# Mutating a minibinder against a Corallococcus HEAT repeat protein

The starting design is a 92-residue minibinder that lays its second helix across a largely helical face of its target, a HEAT repeat domain-containing protein from Corallococcus. Its third helix meets a patch near the beginning of the target sequence.

Target sequence: MMDAKAHRWLVNELDKWRVPVDLLELRKRGPEVFDALVEILEQGQLSARQRVNALWALSELSLYRGTFLARNTVLTRLAKTLVVGDEQELREAAARVLVHQFFQQVGHADLRPLLSAEELKSLLERAEALGLSDEVRDGVWSSFNRDTARRRPSE

Starting design: SEEERQRLRREALRVYRELRRTYRELKRAADAGDDGDDDKVGRQKAHLVRIRWHFSRFDEPLAEEEPLTPDTFRAAIPMFRELIAIARELMR

A model of the two together, with the target as the first chain:
């Protein structure tokens, strides 16, 4: 369990506006940070901005060896829930996480059961119906529709 | 000091421009490899998504819309360098 001083630091770090959290420092603080970020997201703690930053931090912390499958399992489960939630900023962050997870599992076979292409497509369609900014919508679909793009009408 | 902040900002911008060039190189590599080594292309595409999320967070602050502190630049520069290094490794 994270001590009170470290938790206060984390809460303040997550409140940064339009700048990323300090990922190098988060990595140094160890696995207790990962668990705290998961709890913040699962319990809907803090502000929407802080939860977006928490999700971004979790995504970056899930790139590392040793607990790779376990962390990516938790992250993918959380992102699937959040991508169809009612807060657009968090929905958009979750959409980016899911697309990242999809391509990551192509390169890492042990992750492949976590998110199928069919499931990702369904989740992104639901997220789009709930609302995505043009930038996020276009970014996630252009990455996903590579095969469709090869057959697109001439324009 | 303001002199130190400006020095760090100039360095961050230099590395950020390199990251944008490297992003375009990695995108070309991933597009060229679509029919080839699926594992490598998957890791390349994952890294492209990761880099784009950093662009969405840094485009406006680095364009001076919101002042950044020296500590923010000190944290950003090694993050940008890490992203560049990974991209270059994925293109080898």

On helix 2, binder A46, V49 and W53 rest against target F103, H100 and W56, respectively, while binder R50 forms a salt bridge with target E60. On helix 3, binder M79 covers target P20 and L23.

All structures and changes in binding described here are computed predictions, not experimental observations. Each candidate is compared with the baseline, the best design so far, and every mutation is in the binder.

## D38->R

Q: What does reversing a charge on helix 2 with D38->R do?

A: The candidate ranks far worse. Aspartate only grazes target V106, yet with arginine the binder cannot be placed reliably. So faint a contact does not explain the loss.

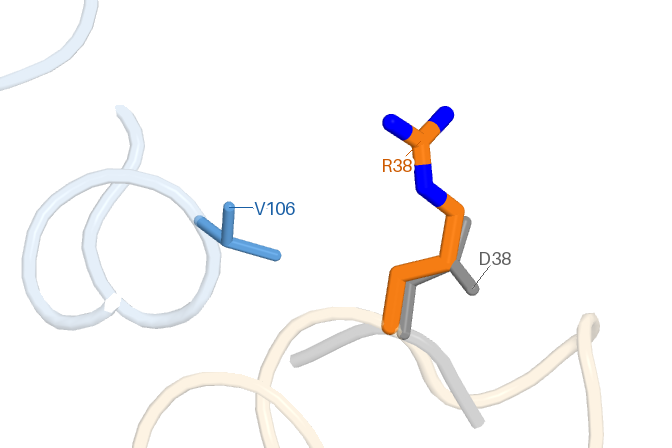
D38->R overlaid on the baseline pose near target V106, with the old side chain gray, the new one orange and the target blue. Each close-up shows one of several predicted models, with close polar atoms joined by dashes; the discussion ignores those that don't recur across predictions.

## T72->E

Q: How does T72->E, on helix 3, fare?

A: It outperforms the starting design in silico and becomes the baseline. Threonine rests against target V19. Glutamate keeps that contact and adds a salt bridge to target R18, so its length and negative charge appear to suit this target loop.

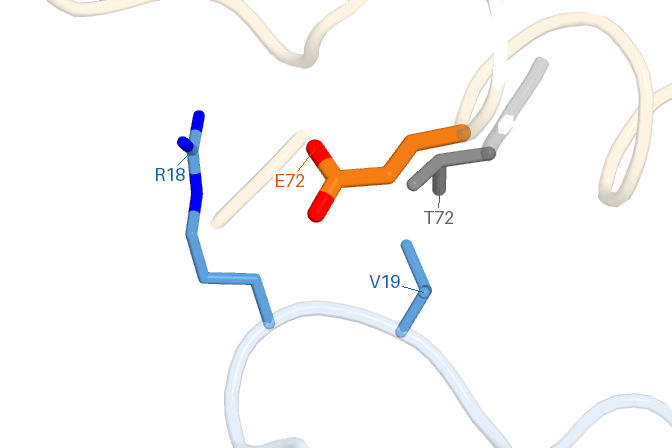
T72->E beside target R18 and V19.

## D38->R with E72 present

Q: What does D38->R do in a binder that carries E72?

A: It underperforms by a wide margin in silico. Arginine finds no stable partner in place of the light touch on target V106, and the binder shifts. Binder R43 loses its hydrogen bond to the backbone of target G107, and binder R57 leaves target W56. Repulsion from target arginines is one possible cause.

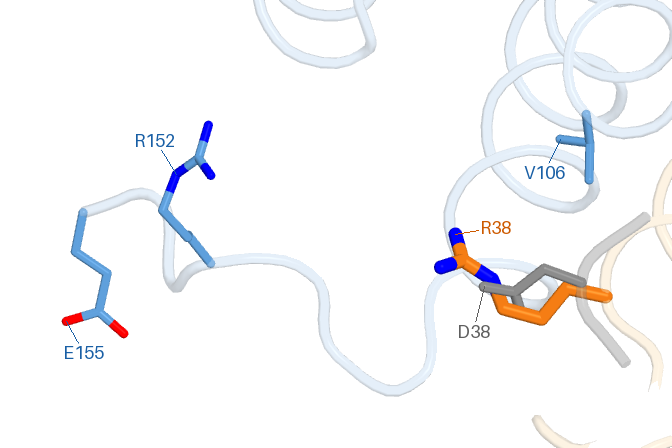
D38->R with target V106, R152 and E155.

## R43->S

Q: What follows when R43->S shortens a side chain on helix 2?

A: Binding is predicted to diminish sharply. Arginine lies against target G107 and H108 and hydrogen-bonds to the glycine's backbone. Serine, apparently too short for either job, merely brushes target F103.

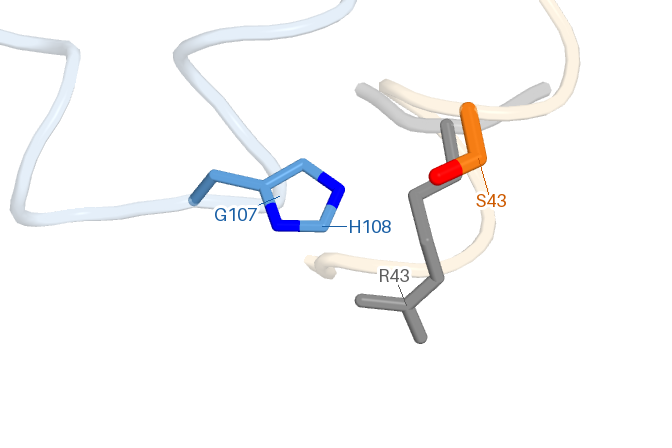
R43->S next to target G107 and H108.

## E72->M

Q: Where does E72->M, a nonpolar replacement on helix 3, rank?

A: It ranks far worse than the baseline. Glutamate pairs with target R18 and touches target V19, whereas the methionine candidate has no dependable placement. Methionine offers length without charge, which suggests that the salt bridge matters.

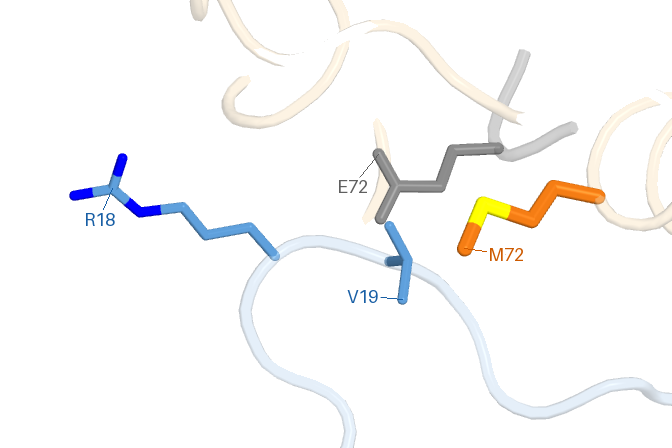
E72->M near target R18 and V19.

## R43->L

Q: How does a hydrophobic side chain, introduced by R43->L, compare?

A: This candidate underperforms heavily in silico. Leucine still meets target G107 and H108, but its side chain cannot donate a hydrogen bond. Together with serine, it points to arginine's bond to the target backbone, although both candidates also lose the contact between binder R57 and target W56.

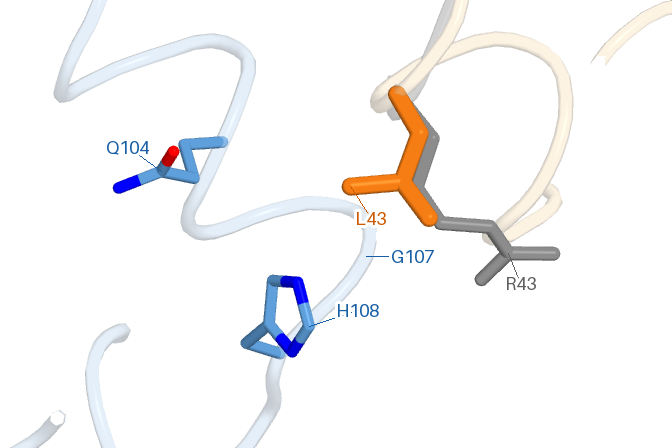
R43->L among target Q104, G107 and H108.

## A46->S

Q: What is the effect of adding a hydroxyl in the middle of helix 2 with A46->S?

A: The mutation is predicted to diminish binding greatly. Serine keeps alanine's contacts with target F103 and Q104 and adds a hydrogen bond to target H100. However, binder R50 no longer packs against target E60, nor binder R57 against target W56. The new bond may not repay the cost of burying a polar group and disturbing the fit.

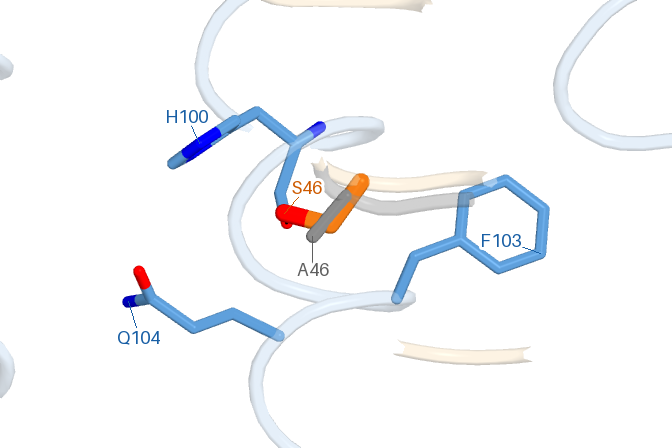
A46->S with target H100, F103 and Q104.

## R57->L

Q: What happens with R57->L, farther along helix 2?

A: The ranking is essentially unchanged, and the baseline keeps arginine. Leucine gives up the hydrogen bond to target N53 but stays against target P20 and W56. Nonpolar contact therefore seems to be this position's main contribution.

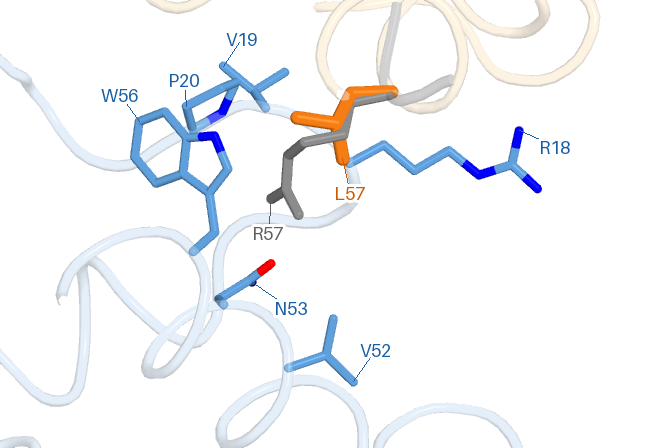
R57->L with nearby target residues, including P20, N53 and W56.

## R52->T

Q: How does the binder respond to R52->T on helix 2?

A: It ranks much worse. Arginine only skims target R96, G139 and S143, but threonine leaves no trustworthy bound arrangement. The contacts offer little explanation, though threonine's branching next to the backbone may weaken the helix.

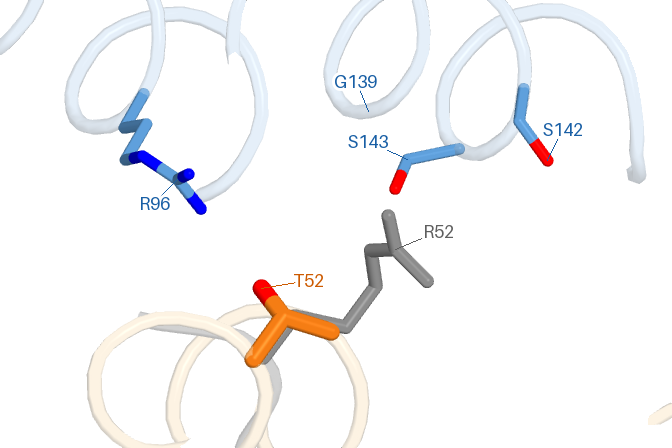
R52->T near target R96, G139, S142 and S143.

## G42->D

Q: What comes of placing an acid on helix 2 with G42->D?

A: Predicted binding diminishes steeply. Glycine lies just within reach of target F103, V106 and G107, and with aspartate the binder's position becomes uncertain. There may be too little room here for a charged group and its surrounding water.

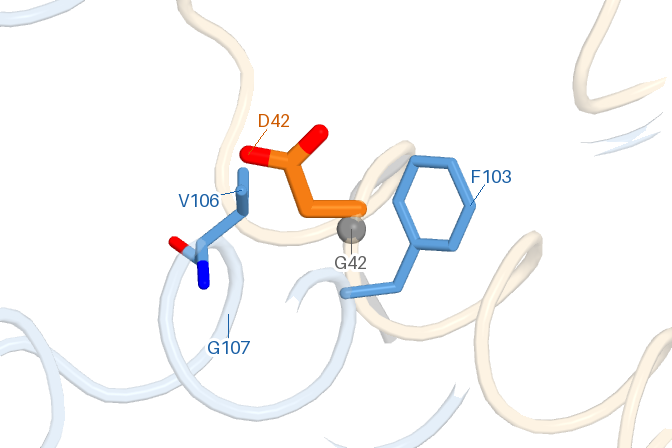
G42->D overlaid on the baseline pose, with target F103, V106 and G107.

## G42->W

Q: And what about an aromatic ring at the same site, G42->W?

A: Tryptophan also ranks far worse. Glycine's close approach to target F103, V106 and G107 gives way to a complex that cannot be modelled with confidence. Since such different replacements share this result, limited space is a likely reason.

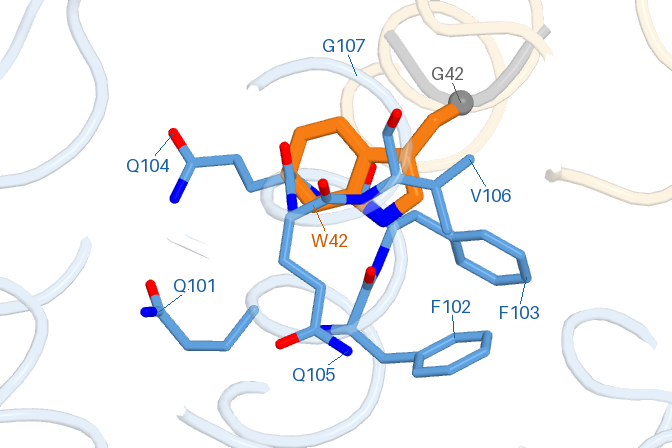
G42->W overlaid on the baseline pose, beside target Q101 through G107.

## E66->Q

Q: How does removing a charge from a binder loop with E66->Q affect the ranking?

A: The candidate is about level with the baseline and is not carried forward. Both side chains make only glancing contact with target R18, so this charge appears to matter little. Elsewhere, binder P61 gains contact with target W17 while binder L68 loses target V19.

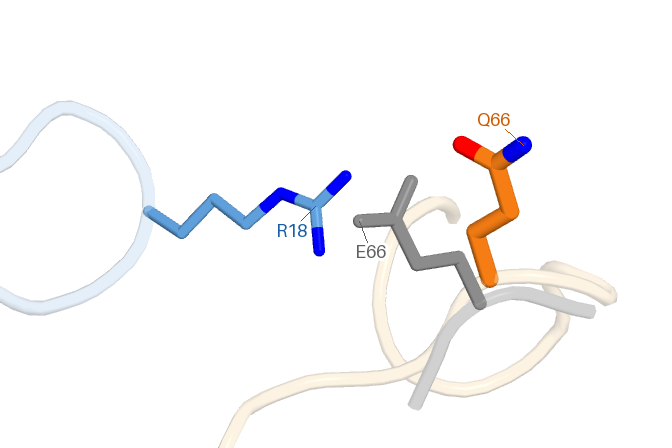
E66->Q beside target R18.

## R52->V

Q: What does the small hydrophobic side chain of R52->V do?

A: It is predicted to diminish binding severely. Arginine's faint contacts with target R96, G139 and S143 are replaced by no convincing fit at all. Valine, like threonine, is short, uncharged and beta-branched, so these candidates cannot separate lost reach or charge from a less stable helix.

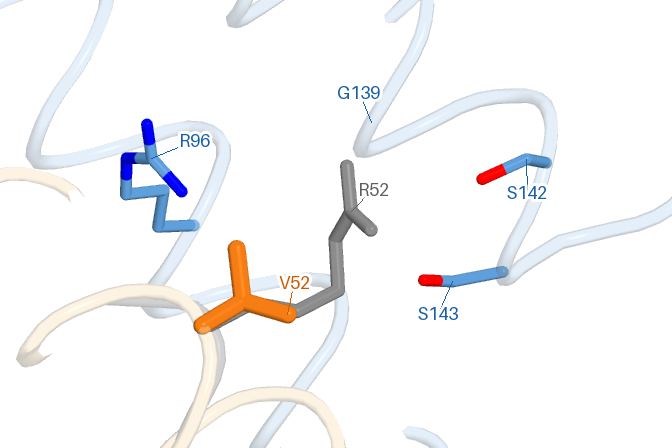
R52->V overlaid on the baseline pose, with target R96, G139, S142 and S143.

## R57->S

Q: Where does the small polar replacement R57->S land?

A: It underperforms the baseline in silico. Serine touches target R18 but gives up the packing against target P20 and W56, along with the bond to target N53. Leucine loses that bond without clear penalty, so the missing packing is the likelier cause.

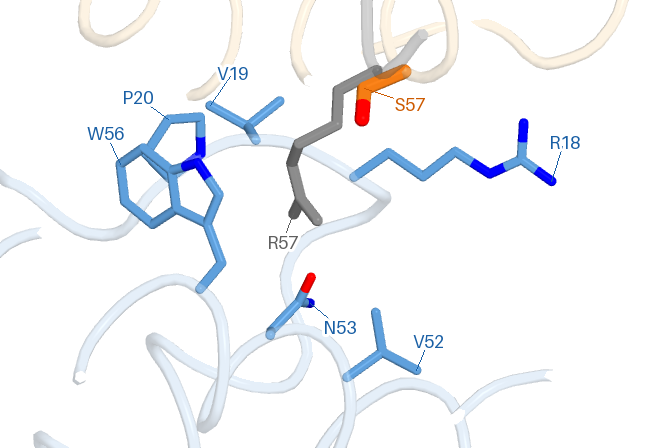
R57->S with target residues including R18, P20, N53 and W56.

## R57->Y

Q: How does an aromatic side chain fare there, in R57->Y?

A: The candidate ranks far worse. The binder adopts a different pose, in which tyrosine trades arginine's partners for target L23, E60, L63, Y64 and R65 and hydrogen-bonds to the backbone of target L63. The rigid ring may not fit the original site, and new contacts need not mean a better interface.

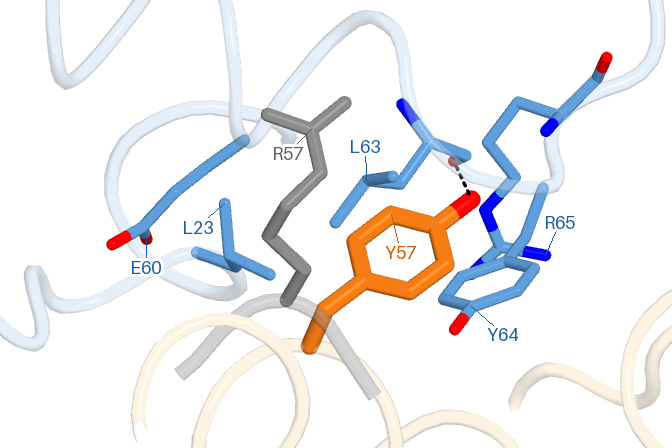
R57->Y with the old binder overlaid on the new pose, near target L23, E60, L63, Y64 and R65.

## V49->T

Q: What results when V49->T swaps a methyl for a hydroxyl on helix 2?

A: A large drop in binding is predicted. Valine sits against target H100, while the threonine candidate has no reliable docking position. The side chains are nearly the same shape, which suggests that this spot needs nonpolar character.

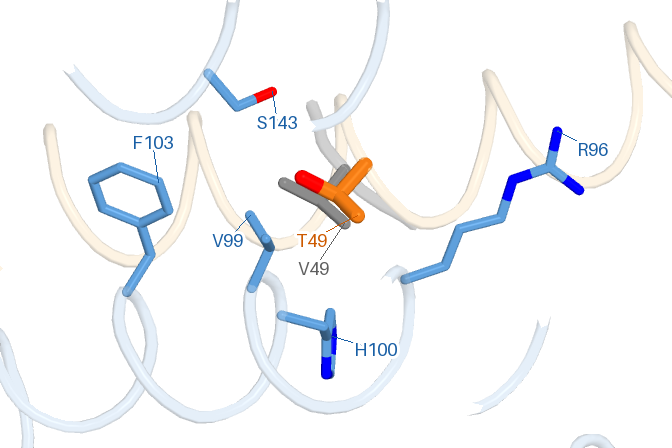
V49->T among target R96, V99, H100, F103 and S143.

## V49->Q

Q: How does the longer, more flexible side chain of V49->Q compare?

A: It underperforms badly in silico. No credible bound arrangement replaces the one in which valine meets target H100. As with threonine, burying a polar group is probably costly, and the extra length may add crowding.

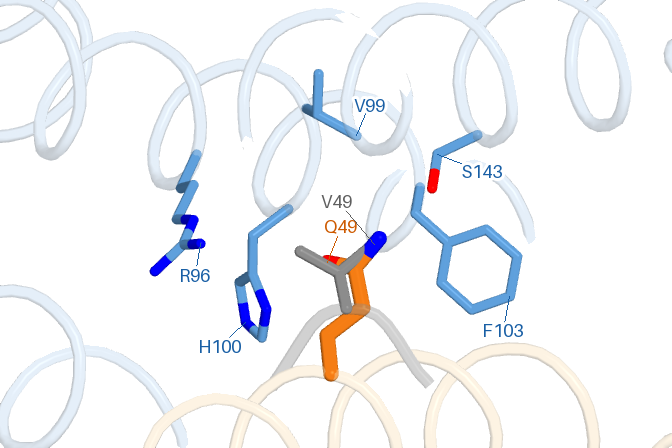
V49->Q among target R96, V99, H100, F103 and S143.

## P61->A

Q: What does P61->A do near the end of helix 2?

A: It is predicted to boost binding and joins E72 in the baseline. Alanine rests against target R18, as proline does, and the contact changes lie elsewhere. Binder H54 gains a hydrogen bond to target E60, binder S56 bonds to target R96 and E135, and binder F58 leaves target P20. Removing proline plausibly lets the helix settle into a better fit.

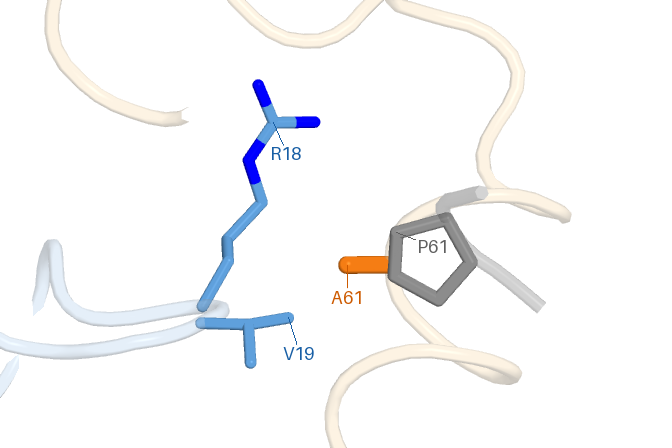
P61->A beside target R18 and V19.

## The resulting design

The best design overall carries T72->E and P61->A. It ranks far better than the start, and its interface is predicted with confidence.

Final design: SEEERQRLRREALRVYRELRRTYRELKRAADAGDDGDDDKVGRQKAHLVRIRWHFSRFDEALAEEEPLTPDEFRAAIPMFRELIAIARELMR

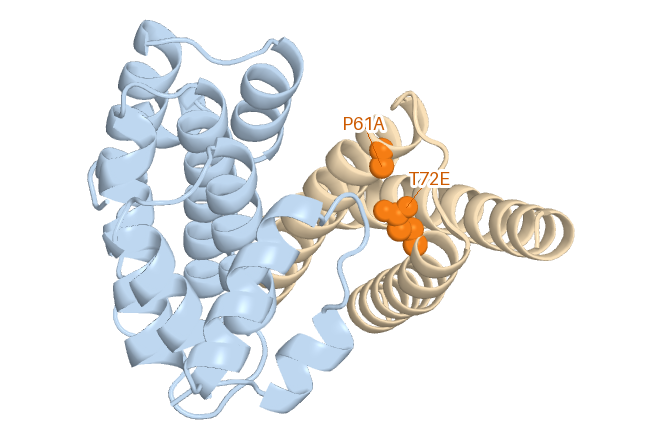
The whole final complex, with the target pale blue, the binder pale orange and the side chains from T72->E and P61->A as orange spheres.

## What this target wants from a binder

The predictions favor a closely fitting helix 2 along the target stretch from H100 to H108. That means glycine at binder position 42, small nonpolar side chains at 46 and 49, and an arginine at 43 that reaches the target backbone. Position 57 appears to need enough flexible or aliphatic bulk to cover target W56, with arginine and leucine about equal. Alanine is preferred to proline at 61, and glutamate at 72 complements target R18. Binder R50, W53, M79 and E82 also contribute to the modelled interface, though no mutation tests them.

The predictions disfavor added bulk at binder position 42, serine or leucine at 43, polar groups at 46 and 49, serine or tyrosine at 57, and loss of the acid at 72. They also favor keeping binder D38 and R52, which hardly contact the target yet tolerate none of the replacements tried.